User: The target is UPF0102 protein SAMN04488035_0872 from Actinomycetes. Its site sets a helix bearing charged and aromatic side chains beside a strand with backbone groups open to hydrogen bonding. How does a nanobody satisfy both?

Target: MRAKDAVGQYGERTAARFLEDCGYALVARNWRGTGGELDIVALDGDEVVVVEVKTRTSTAFGHPAQAVTPRKLARLRRLAGEWLTTYEPYVASVRIDVVAVTAQRQGRAVVEHLVGVC

Starting nanobody: EVQVVESGGGLVQPGGSLRLSCAASGFTSPFSRIGLGWYRQAPGNQHERVAIISLSGSISYPDSVKGRFTISRDNAKNTGYLQMNSLKSEDTAVYYCATLESLSPGIFAYYWGQGTQVTVSS

Model: The structures and binding effects here are all computed, and none has been measured. At the start, binder CDR3 residues G106, F108 and Y110 pair backbone to backbone with target H113, V111 and A109. Binder L100, F108 and Y110 gather around target F18 on the helix, while framework and CDR2 residues meet target R17, E20 and D21. Numbering is sequential along each chain, not an antibody scheme, and edited positions are always the binder's.

User: The first trial makes S to K at position 54, L to I at 103 and F to Y at 108. Is predicted binding up, down or flat?

Model: Flat, so the start remains the reference. Binder Y108 keeps phenylalanine's packing against target F18 and its backbone bond to target V111. Binder K54 only grazes the helix, as serine does, and position 103 has no lasting contact either way. Binder I52 loses its contact with target E20.

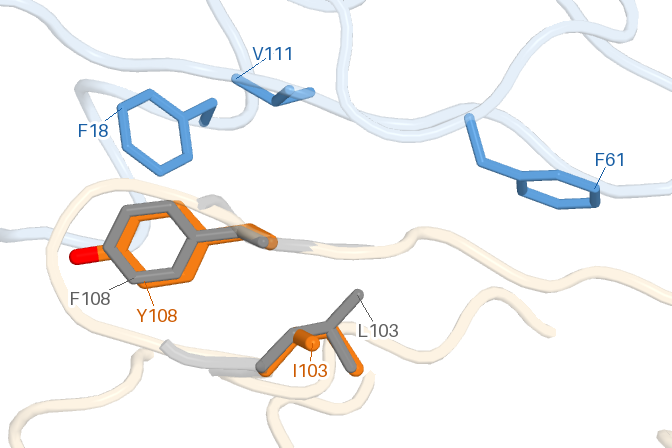
F to Y at position 108 and L to I at 103 with target F18, F61 and V111, showing old side chains in gray, new in orange and target residues in blue. The close-ups each come from a single predicted structure, whose polar contacts are dashed; some don't hold up in repeat predictions, and the text doesn't count them.

User: Do S to R at position 102 and A to V at 109 weaken or strengthen the association?

Model: They are predicted to strengthen it, and both carry forward. Binder V109 rests against target R108, where alanine only brushes the strand, while position 102 still has no stable contact. Valine's branched, strand-favoring shape plausibly helps, though neither edit is tested alone.

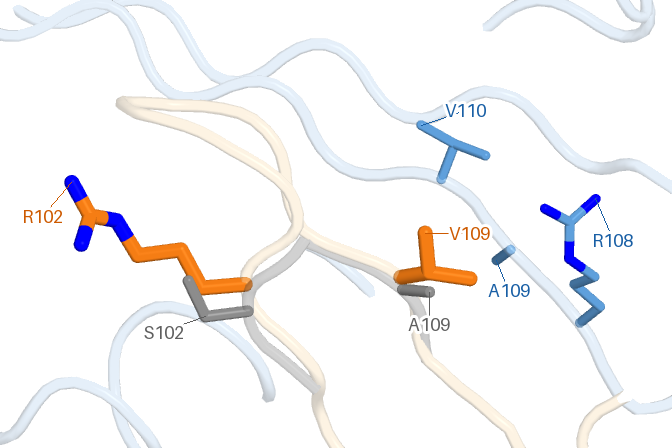
A to V at position 109 and S to R at 102, with target R108, A109 and V110.

User: Up, down or flat after L to R at position 100, G to E at 106 and Y to W at 110?

Model: Far down in the prediction, with no reliable bound arrangement. In the reference, binder G106 pairs with target H113, binder L100 and Y110 cover target F18, and that tyrosine hydrogen-bonds to target D21. Adding charge to this cluster or losing the hydroxyl could disrupt it.

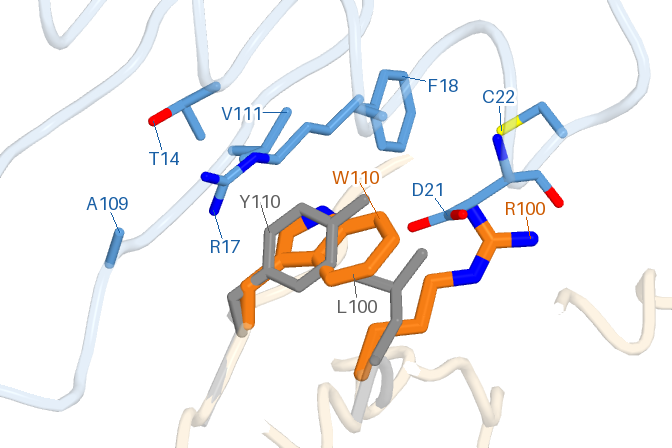
Y to W at position 110 and L to R at 100, overlaid on the reference pose with target F18 and D21.

User: With S to K at position 54 and V to L at 109, does the variant bind more tightly than the reference?

Model: No, it is predicted to bind far less tightly. The contacts don't explain this: leucine still meets target R108, lysine lies more fully against target D21, and binder Y111 gains a hydrogen bond to target R108. Since lysine is tolerated in the first trial, leucine is the likelier cause.

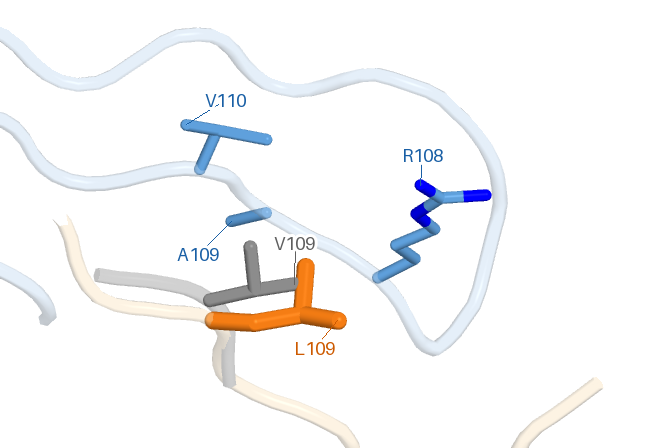
V to L at position 109, with target R108, A109 and V110.

User: True or false: I to M at position 107, V to D at 109 and Y to A at 110 strengthen binding.

Model: False; predicted binding is much weaker, and the placement is uncertain. Binder I107 normally touches target F61 and E112, and binder V109 touches target R108. Alanine removes a ring spanning target T14, F18, D21 and V111, probably a costly loss, and aspartate generally suits strands poorly.

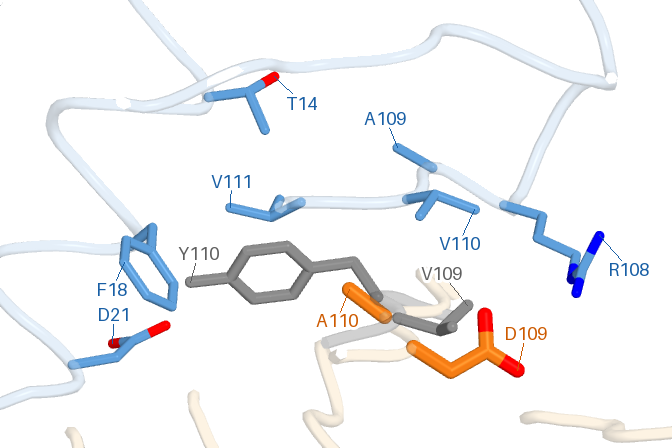
Y to A at position 110 and V to D at 109, overlaid on the reference pose with target F18, D21 and R108.

User: Imagine the reference with S to K at position 54, G to Q at 106 and F to Y at 108. How does affinity compare?

Model: Predicted affinity is higher, making this the new reference. Binder K54 settles against target D21, a reasonable charge match. Binder Q106 preserves the backbone bond to target H113, and binder Y108 reaches target C22 as well as F18. Binder Y110 loses its bond to the backbone of target R17. No single edit can claim the gain.

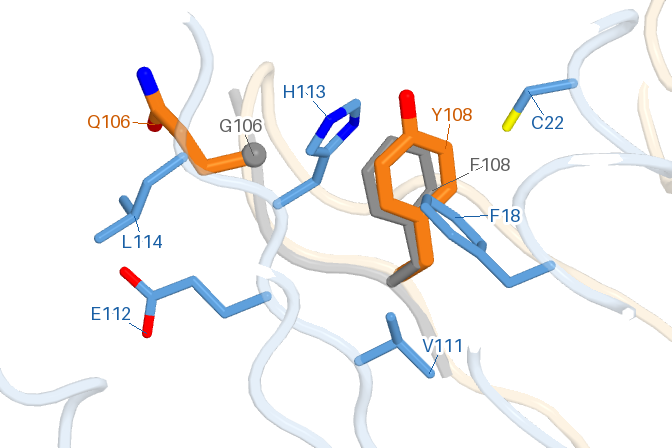
F to Y at position 108 and G to Q at 106, with target F18, C22 and H113.

User: Answer up, down or flat: K to Y at position 54, L to K at 100 and Y to A at 111?

Model: Sharply down, by prediction, with no dependable pose. The edits remove the positive charge beside target D21, put a charge where leucine skims target F18, and delete the ring lying against target R108. Any of these could contribute.

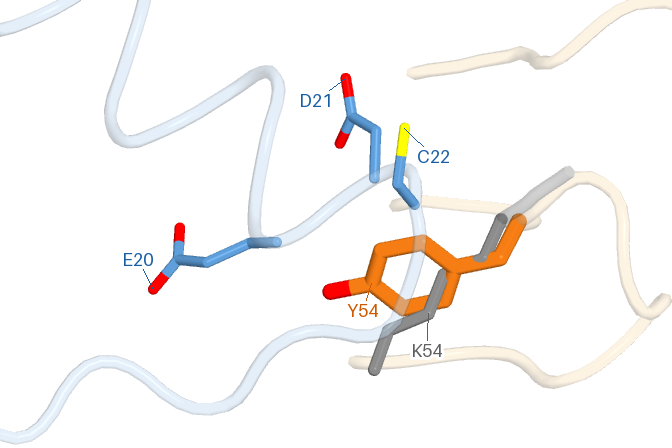
K to Y at position 54, overlaid on the reference pose with target E20, D21 and C22.

User: Do L to R at position 55, Y to A at 108 and Y to W at 111 weaken or strengthen the association?

Model: They greatly weaken the modelled association, leaving the new contacts unknown. Alanine cannot replace a ring covering target F18 and C22. The other edits may disturb binder L55's backbone bond to target D21 and binder Y111's fit against target R108.

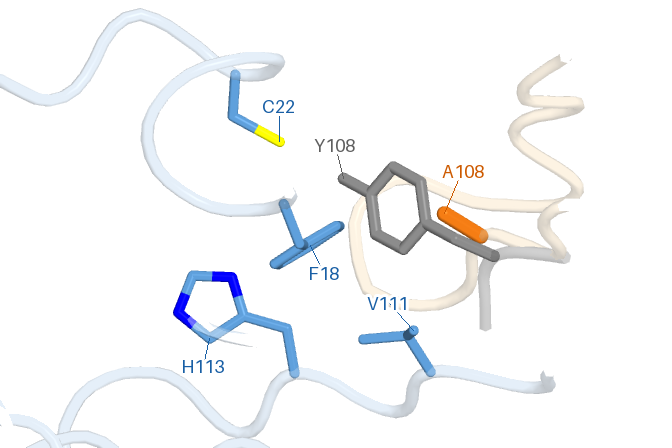
Y to A at position 108, overlaid on the reference pose with target F18 and C22.

User: Up, down or flat after I to V at position 52, V to D at 109 and Y to S at 110?

Model: Predicted binding is far down, and no clear complex emerges. Valine shortens a side chain touching target D21, and aspartate replaces nonpolar packing against target R108. Serine keeps a hydroxyl but is probably too short to reach target D21, and has no ring for target F18.

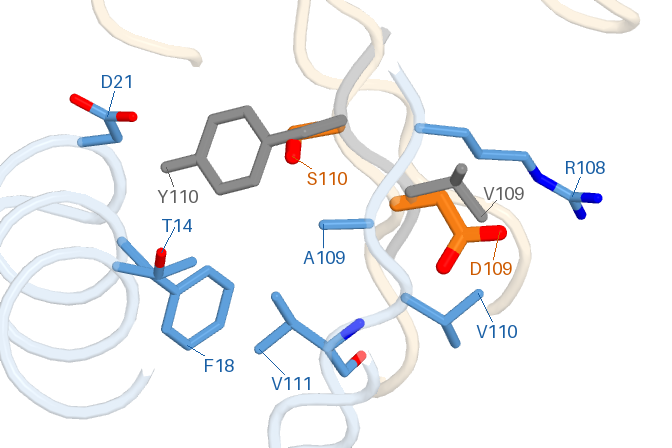
Y to S at position 110 and V to D at 109, overlaid on the reference pose with target F18, D21 and R108.

User: Is binding tighter with I to V at position 52, L to V at 100 and Y to N at 108?

Model: No, it is expected to be much looser, with no settled pose. All three side chains shrink around target F18, D21 and C22, which may leave that helix face poorly covered.

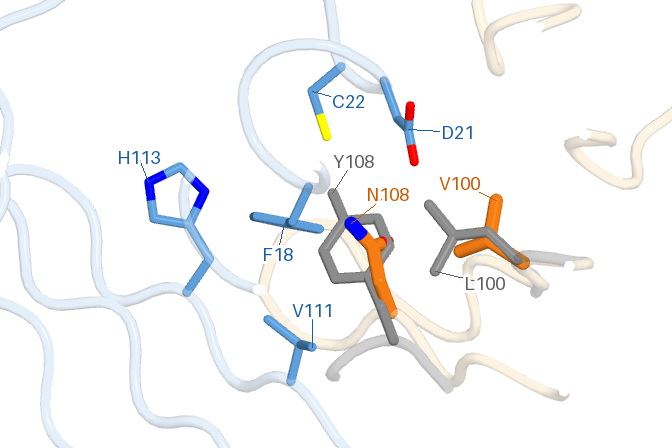
Y to N at position 108 and L to V at 100, overlaid on the reference pose with target F18, D21 and C22.

User: True or false: L to F at position 55, I to W at 107 and Y to F at 108 strengthen binding.

Model: False; computed binding falls steeply, without a trustworthy placement. Binder F108 fits against target F18 in earlier references, so suspicion falls more on the added bulk, either where binder I107 meets target E112 or where binder L55 bonds to target D21.

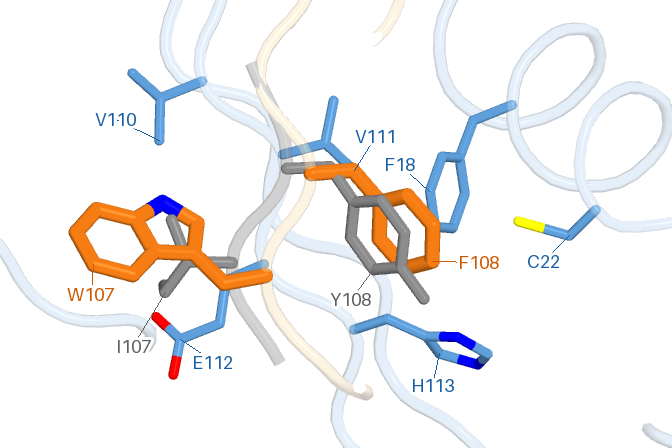
Y to F at position 108 and I to W at 107, overlaid on the reference pose with target F18, C22 and E112.

User: Imagine only V to M at position 109 and Y to W at 110. How does affinity compare?

Model: Predicted affinity is far lower, and the geometry is unresolved. Methionine replaces compact valine against target R108 with a flexible chain. Tryptophan is bulkier than tyrosine and lacks its hydroxyl for target D21, so aromatic character alone may not suffice.

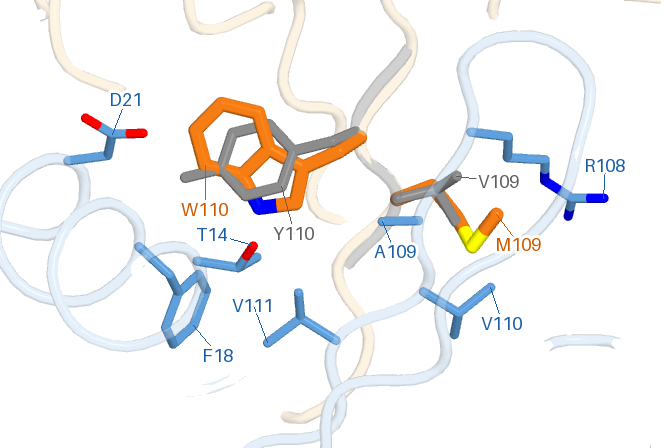
Y to W at position 110 and V to M at 109, overlaid on the reference pose with target F18, D21 and R108.

User: Up, down or flat: how do K to A at position 54, L to F at 55 and L to I at 103 affect binding?

Model: Flat in the prediction, so the reference stands. Alanine only skims target D21, while phenylalanine keeps the backbone bond there and adds contact with target C22. Position 103 stays uninvolved. Binder R49 trades its salt bridge to target D21 and hydrogen bond to target R17 for packing against target E20. Gains and losses may cancel.

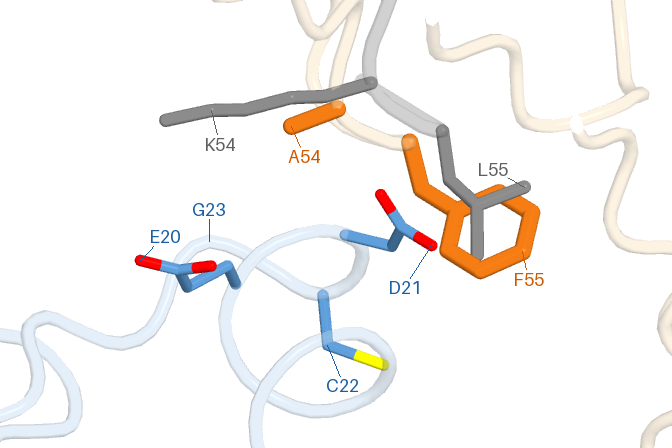
K to A at position 54 and L to F at 55, with target E20, D21, C22 and G23.

User: Do G to S at position 35, S to D at 56 and L to I at 103 weaken or strengthen the association?

Model: They strengthen the predicted association, and all three enter the reference. Binder S35, in CDR1, gains a faint contact with target D21, while positions 56 and 103 have no persistent contact before or after. The contacts leave this gain unexplained.

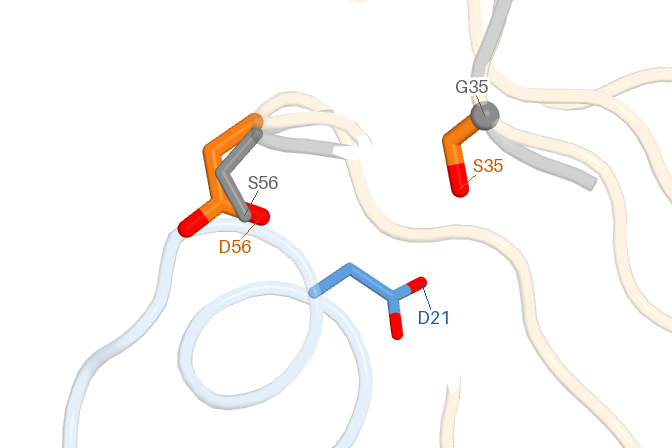
G to S at position 35 and S to D at 56, with target D21.

User: Up, down or flat after I to L at position 52 and Y to Q at 108?

Model: Far down as modelled, with no reliable placement. Leucine reshapes the side chain against target D21, and flexible, polar glutamine is probably a poor substitute for a ring against target F18.

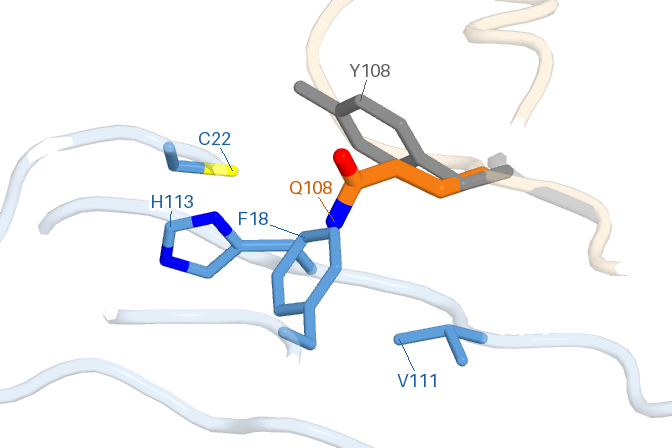
Y to Q at position 108, overlaid on the reference pose with target F18 and C22.

User: Is binding tighter with S to Q at position 35, L to I at 55 and Y to I at 108?

Model: No, predicted binding is far looser and the pose uncertain. Glutamine may crowd target D21, and position 55 changes shape beside target C22. Binder I108 stays hydrophobic but offers target F18 no flat aromatic face.

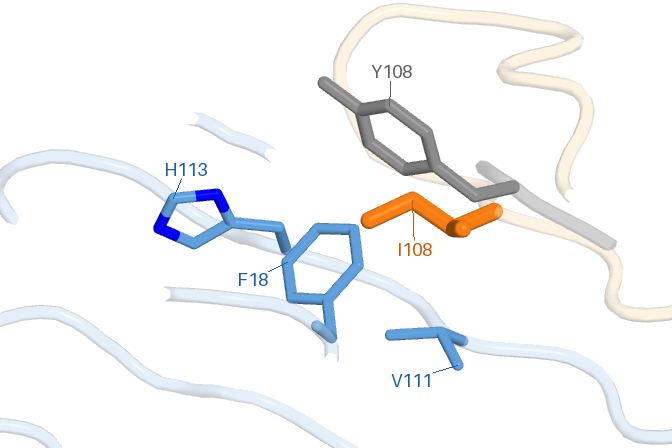
Y to I at position 108, overlaid on the reference pose with target F18, V111 and H113.

User: True or false: L to D at position 100, Y to F at 108 and V to I at 109 strengthen binding.

Model: False; expected binding is much weaker, with no convincing complex. Binder L100 lies against target F18 and D21, so aspartate would face a nonpolar ring and a like charge. That seems harsher than the conservative edits beside target F18 and R108, though it isn't isolated.

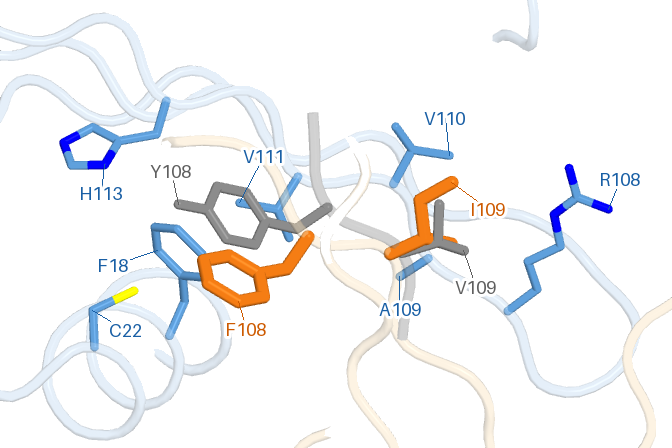
Y to F at position 108 and V to I at 109, overlaid on the reference pose with target F18 and R108.

User: Imagine S to H at position 35, Y to M at 108 and Y to H at 111. How does affinity compare?

Model: Computed affinity is far lower, and the binder cannot be placed with confidence. Position 35 grows beside target D21, while the tyrosines against target F18 and R108 both go, plausibly loosening the fit on helix and strand together.

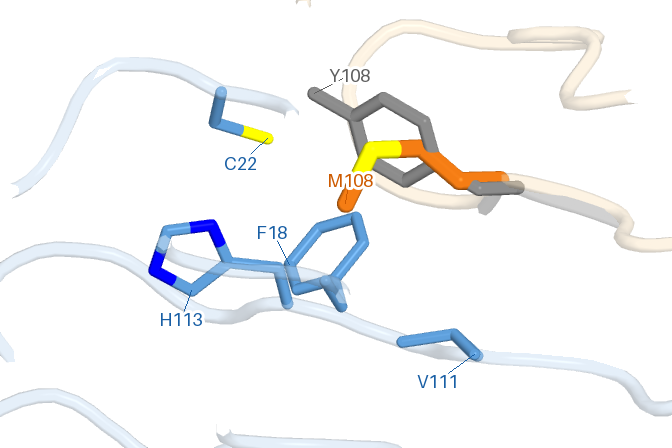
Y to M at position 108, overlaid on the reference pose with target F18 and C22.

User: Which design is best overall?

Model: The reference from the fourteenth trial, which has a confidently modelled interface and is predicted to bind far better than the start. It carries binder S35, K54, D56, R102, I103, Q106, Y108 and V109.

Final nanobody: EVQVVESGGGLVQPGGSLRLSCAASGFTSPFSRISLGWYRQAPGNQHERVAIIKLDGSISYPDSVKGRFTISRDNAKNTGYLQMNSLKSEDTAVYYCATLERISPQIYVYYWGQGTQVTVSS

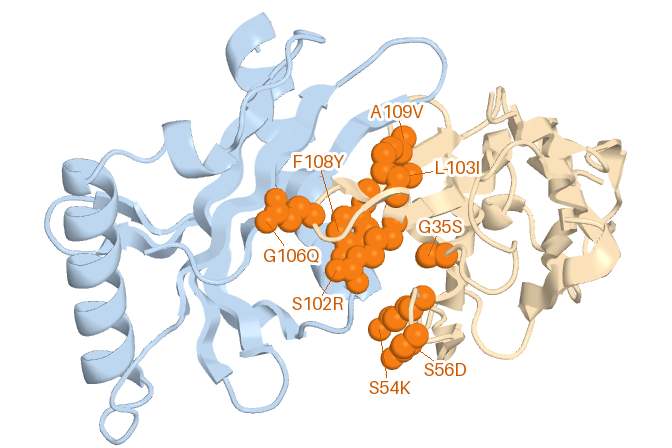
The whole final complex, with the target pale blue, the binder pale orange and side chains that differ from the start as orange spheres.

User: What does this target want from a binder?

Model: The predictions favor backbone pairing along the target strand and adjoining loop through binder positions 106, 108, 110 and 112. Around target F18, they favor leucine at binder position 100, phenylalanine or tyrosine at 108, and tyrosine at 110, which also hydrogen-bonds to target D21. Compact binder V109 and aromatic Y111 and W112 suit the region around target R108. At the acidic end of the helix, binder R49 forms salt bridges with target E20 and D21, supported by binder I52, K54 and L55.

The predictions disfavor variants with charge at binder position 100, no ring at 108, a larger or charged residue at 109, or a replacement for tyrosine at 110 or 111. Because the edits come in groups, each of these preferences is an inference.